# Nanobody mutations at an acidic helix of a YlxR domain

A tyrosine stands out among the acidic side chains of one helix in the target, a YlxR domain-containing protein from Bacillota. With a methionine on a nearby strand and a leucine in the following loop, it forms a hydrophobic patch beside a charged surface. All structures and binding effects described here are predicted by computation; none comes from laboratory measurement.

Target sequence: MKTKKVPMRMCLSCRTMKPKKDLIRIVLSQDNKVLMDLTGKKNGRGAYICDDLECFLKAKKSRNIERTFSVVNDDIIYNDLEEYINRKR

Starting nanobody: QLQLVESGGGLVQPGGSLRLSCEASGSSISIYSMAWYRQAPGKQRELVAWIFMSGNALYADSVKGRFTISRDNAKNTVYLQMNSLRPEDTAIYYCAAQRLSNGGSYEHWGKGTPVTVSS

Numbering is sequential along each chain, not by an antibody scheme. The binder meets the site through S33 in CDR1, F52, S54, N56 and L58 in CDR2, and L100 in CDR3. Every mutation is in the binder, and each variant is built on and compared with the reference, the best design so far.

## M53→Y/S54→M

M53 grazes target I76, N79 and D80, while S54 hydrogen-bonds to D80 through both backbone and side chain. Weaker binding is computed for this pair. No reliable pose emerges, but two bulkier residues may crowd CDR2 against the helix.

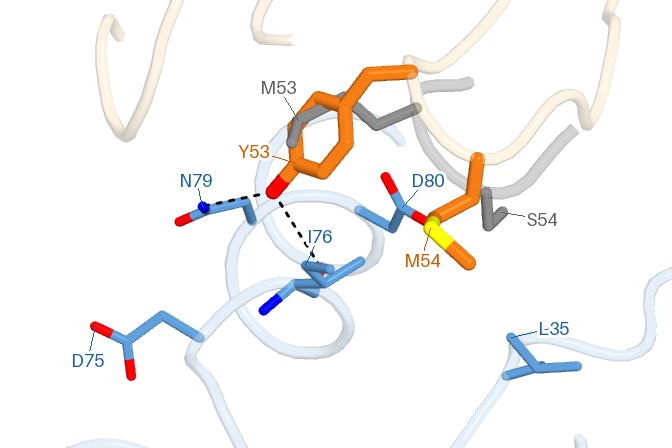
M53→Y/S54→M near target L35, I76, N79 and D80, with old side chains gray, new ones orange and target residues blue. These views use one predicted model apiece and draw its polar contacts as dashes; the text goes by what most predictions agree on, which may be fewer bonds.

## F52→I/L100→V

F52 lies against target M36, D80, E83 and Y84, and L100 against target E82 and E83. The variant is predicted to be a worse binder than the reference. Its placement is uncertain; the smaller, β-branched residues plausibly cover less of the surface.

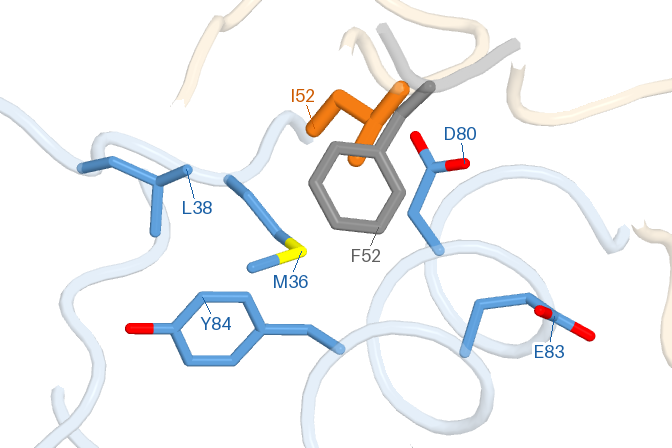
F52→I among target M36, L38, D80, E83 and Y84.

## F52→Y/L100→S

Hydroxyls are introduced at F52, beside target M36 and Y84, and L100, beside target E82 and E83. Together they appear inconsequential for predicted binding, and the reference stays. Y52 keeps the ring's contacts and reaches target L38. S100 hydrogen-bonds to target E83 while binder S33 ceases to, so gains and losses may cancel.

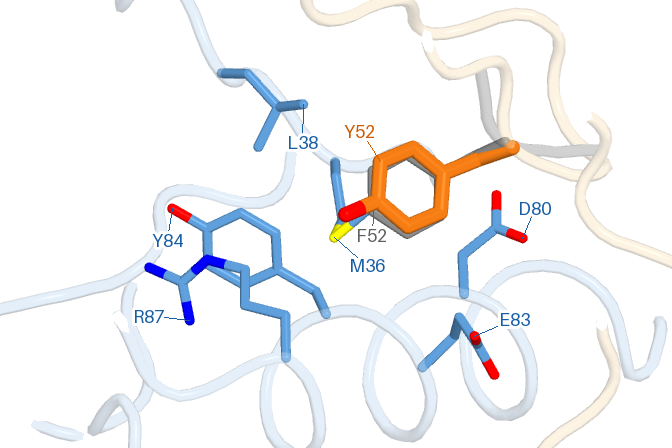
F52→Y with target M36, L38, E83 and Y84.

## S54→Q/N56→L

S54 bonds to target D80, while N56 hydrogen-bonds to the backbone of target M36 and rests on L38. Under this variant, interaction is expected to be disfavoured. No dependable pose is available, but leucine's side chain cannot hydrogen-bond, and glutamine may be too long for position 54.

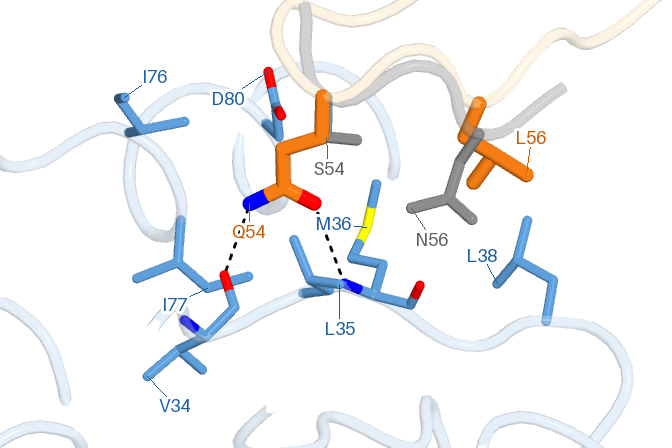
S54→Q/N56→L near target L35, M36, L38 and D80.

## F52→Y/L100→I

The F52 ring on target M36 and Y84 again gains a hydroxyl, while L100, on target E82 and E83, becomes its isomer. The computed result is weaker binding, with unresolved contacts. Since tyrosine is tolerated alongside S100, β-branching at position 100 is a possible cause.

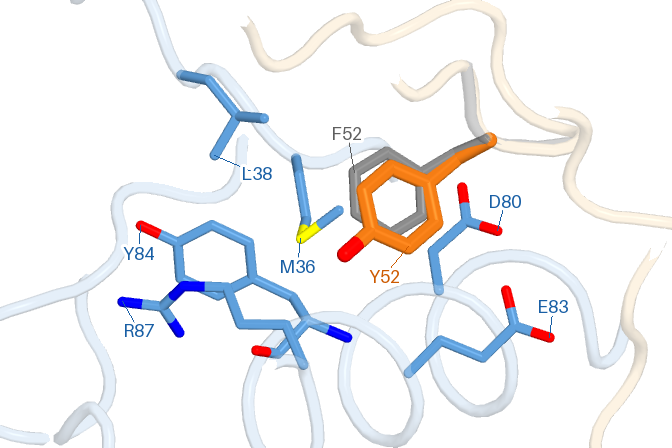
F52→Y laid onto the reference pose, near target M36, L38, E83 and Y84.

## F52→E/M53→K

Charges replace F52, which spans target M36, D80, E83 and Y84, and M53, which skims the helix. This variant is modelled as a poorer binder than the reference. Its pose is unsettled, though a glutamate here would probably forfeit aromatic packing and repel target D80 and E83.

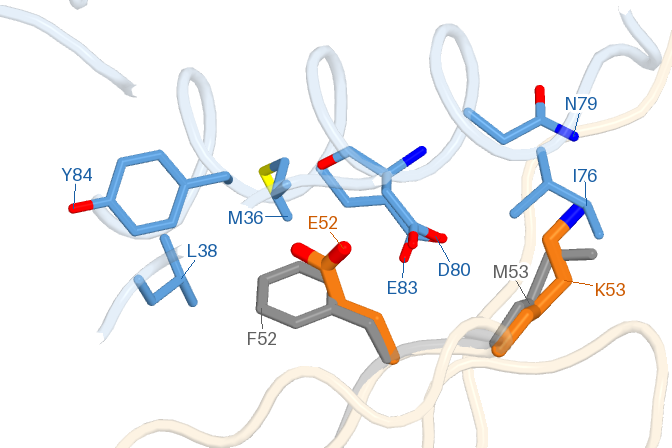
F52→E/M53→K laid onto the reference pose, near target M36, I76, D80, E83 and Y84.

## S33→T/F52→Y

S33 hydrogen-bonds to target E83, which binder F52 also touches. The pair appears detrimental to predicted binding. Without a trustworthy pose, crowding near that glutamate by threonine's extra methyl is only a conjecture.

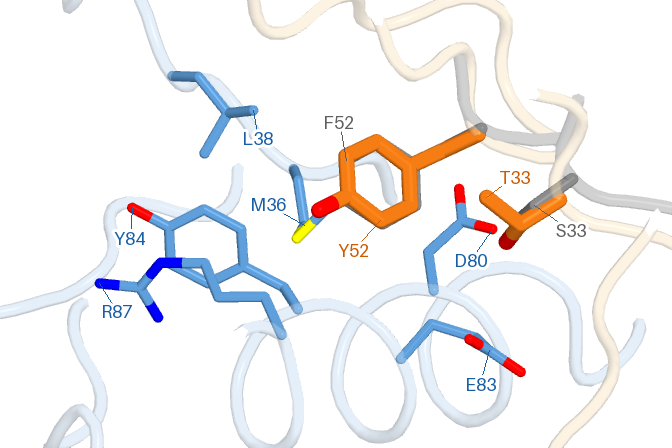
S33→T/F52→Y around target M36, D80, E83 and Y84.

## S54→A/L100→Y

S54 offers its hydroxyl to target D80, and L100 covers target E82 and E83. Interaction is expected to be essentially unaffected, so neither mutation is kept here. A54 retains the backbone bond to D80, while Y100 keeps its packing, reaches target N86 and adds a backbone bond to E83. Perhaps offsetting this, binder S33 loses its bond to E83 and N56 leaves target L38.

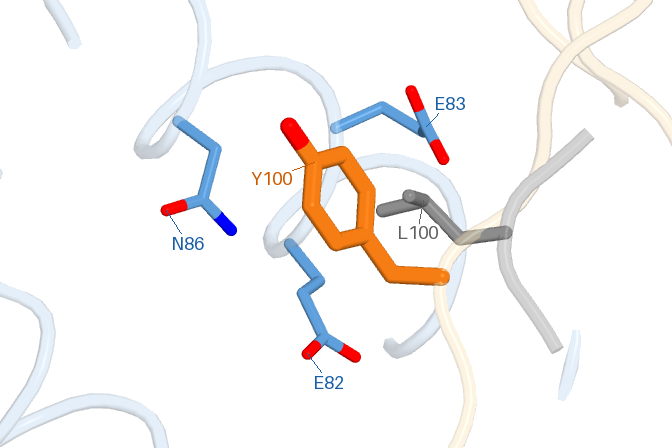
L100→Y beside target E82, E83 and N86.

## S54→V/L58→E

S54 bonds to target D80, and L58 sits on target L38 and Y84. Computation gives weaker binding. The geometry is undetermined, but valine may be too broad, and a carboxylate would suit the hydrophobic patch poorly.

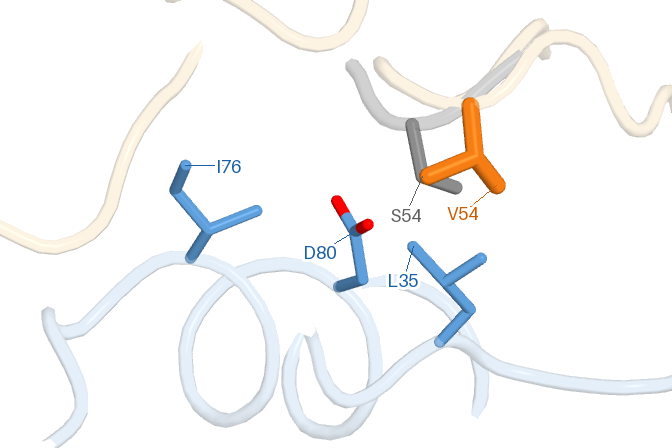
S54→V near target L35, I76 and D80.

## S33→N/F52→H

S33 and F52 both contact target E83, and the ring also meets target M36, D80 and Y84. The variant is predicted to bind less well than the reference. It has no clear pose; histidine may be too polar for the patch, or asparagine may miss serine's bond.

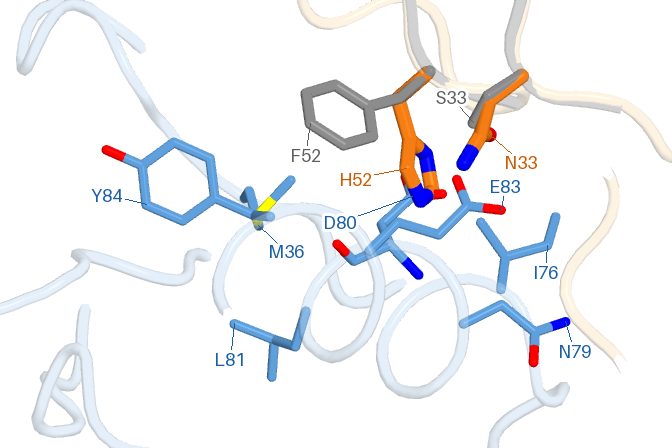
S33→N/F52→H laid onto the reference pose, near target M36, D80, E83 and Y84.

## S54→A

This single mutation removes the hydroxyl that S54 directs at target D80. It appears beneficial to predicted binding, and the variant becomes the reference. The backbone bond to D80 survives, although binder L58 loses contact with target L38. The hydroxyl may not repay the cost of shedding its water, whereas a methyl suits nearby target L35 and I76. Limited room would also fit the results with methionine, glutamine and valine.

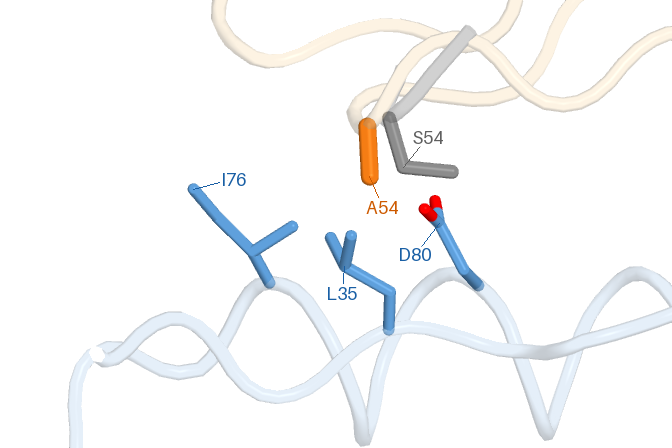
S54→A near target L35, I76 and D80.

## S33→K/N56→D

S33 bonds to target E83; N56 bonds to the backbone of target M36 and touches M36 and L38. Interaction is expected to be disfavoured. Yet salt bridges form between binder K33 and target E83, and between binder D56 and target K42. D56 bonds to the backbone of L38 instead of M36, and binder L58 leaves target Y84, losses that probably outweigh the charge pairs.

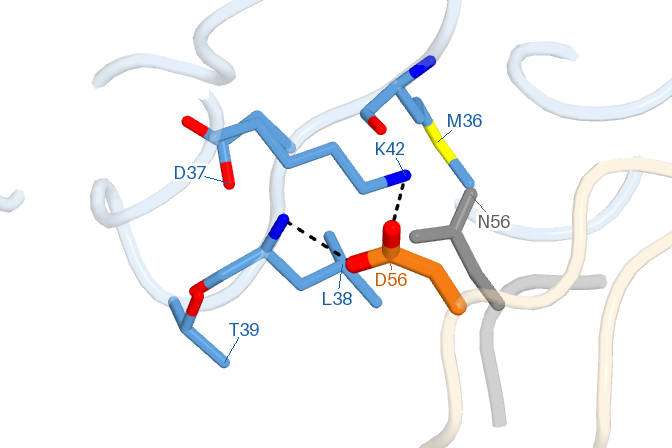
N56→D near target M36, L38 and K42.

## A57→L/Q98→K

A57 in CDR2 has no consistent target contact, and Q98 in CDR3 only brushes target E83. Tighter binding is computed, and both mutations are carried forward. L57 just reaches target L38, and K98 remains marginal to E83. These contacts explain little, although a positive charge may be attracted to the acidic helix.

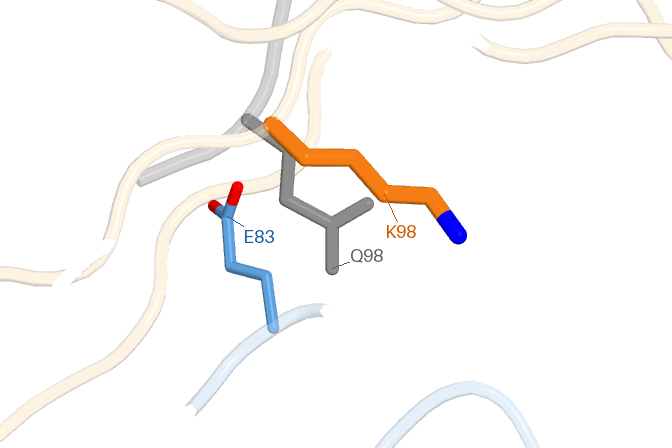
Q98→K near target E83.

## M53→H/L58→V

M53 now rests on target I76 and N79 with a backbone bond to D80, while L58 touches target Y84. The variant is modelled as a worse binder than the reference. V58 still meets Y84, and H53 keeps the backbone bond but lies against D80 instead of I76 and N79. The loss of methionine's nonpolar packing may be responsible, though the shorter valine could contribute.

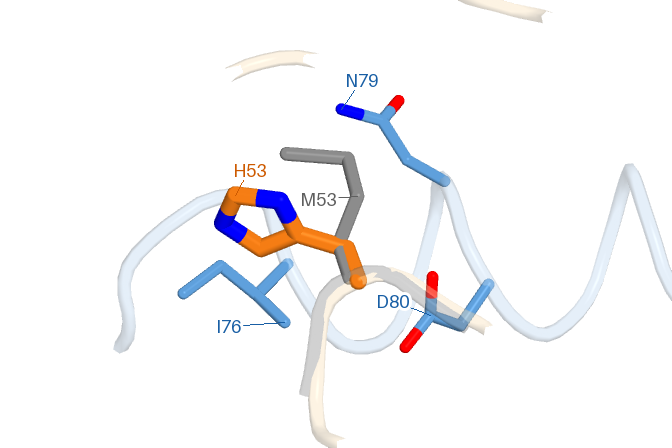
M53→H beside target I76, N79 and D80.

## R99→T/L100→P

R99 lightly contacts target E83, and L100 covers target E82 and E83 with a backbone bond to N79. The pair appears beneficial to computed binding and joins the reference. T99 stays peripheral, while P100 lies against all three residues without that bond. Binder S105 replaces S33 as a hydrogen-bond partner of E83. Proline may stiffen CDR3, but neither mutation is tested alone.

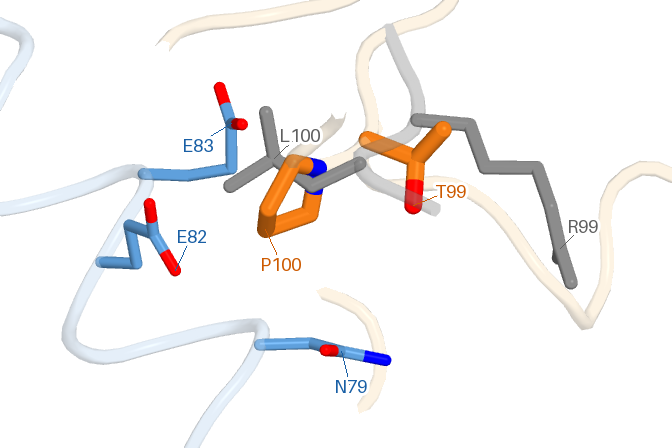
R99→T/L100→P beside target N79, E82 and E83.

## N56→S/P100→L

N56 bonds to the backbone of target M36 and touches M36 and L38; P100, on target N79, E82 and E83, reverts to leucine. Interaction is expected to be favoured, and both mutations are retained. S56 preserves the M36 bond, and L100 covers E82 and E83. Binder S33 regains E83 from S105, and F52 loses its E83 contact. Binder A54 and L58 gain target L35 and L38 respectively, suggesting that the shorter serine lets CDR2 settle closer, although the reversion may share the credit.

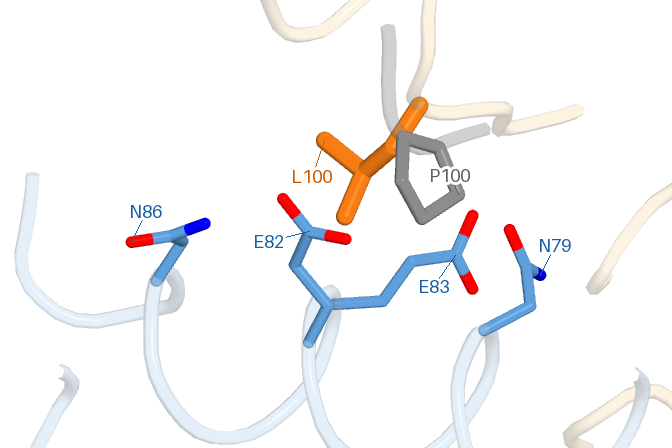
P100→L near target N79, E82, E83 and N86.

## S56→K

S56 sits against target M36 and hydrogen-bonds to its backbone. Far weaker binding is computed for this single mutation, which is not kept. No credible pose remains; lysine is probably too long to preserve the close approach to the strand.

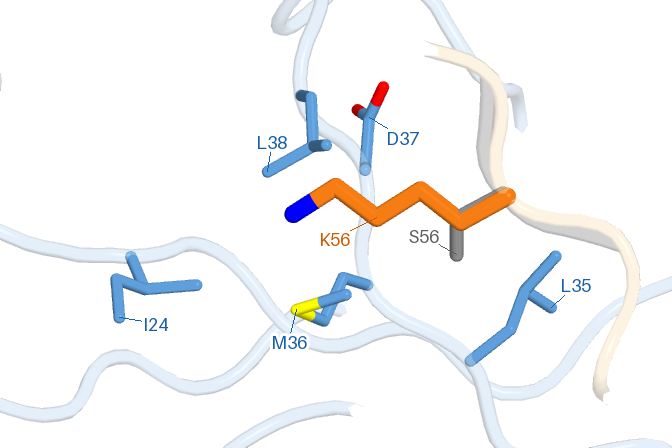
S56→K laid onto the reference pose, near target L35, M36, D37 and L38.

## S54→A/N56→S/A57→L/Q98→K/R99→T

The best design overall carries these mutations. It is predicted to bind far better than the starting nanobody, and its interface is modelled with confidence.

Final nanobody: QLQLVESGGGLVQPGGSLRLSCEASGSSISIYSMAWYRQAPGKQRELVAWIFMAGSLLYADSVKGRFTISRDNAKNTVYLQMNSLRPEDTAIYYCAAKTLSNGGSYEHWGKGTPVTVSS

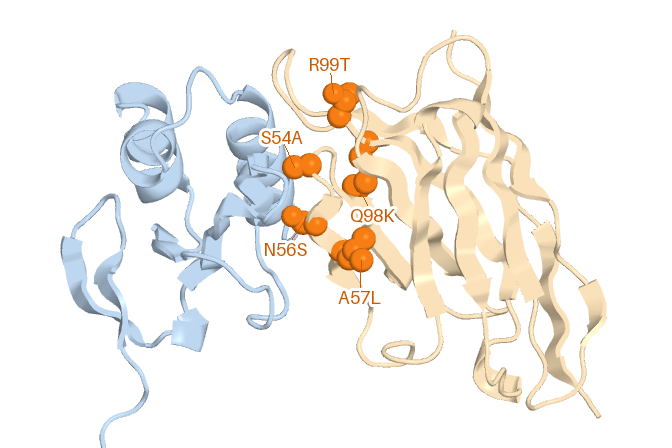
The final complex, with the target pale blue, the binder pale orange and side chains that differ from the start as orange spheres.

The predictions favour a close-fitting, largely nonpolar CDR2. An aromatic F52 covers target M36, D80 and Y84, M53 meets target I76, and L58 lies on target L38 and Y84. Positions 54 and 56 do best when small: alanine touches target L35 and, like M53, makes a backbone bond to target D80, while serine bonds to the backbone of target M36. Along the helix, binder S33 bonds to target E83, W50 rests on target E83 and R87, and L100 covers target E82 and E83, although position 100 accepts several side chains. The peripheral L57, K98 and T99 are supported only as parts of paired mutations.

The clearest thing to avoid is lysine at position 56. Paired mutations also argue against bulk at 54, nonaromatic or strongly polar residues at 52, a charge at 58, β-branching at 100 and replacement of S33 or M53. In these models, preserving packing and backbone hydrogen bonds appears to serve a binder better than adding salt bridges at their expense.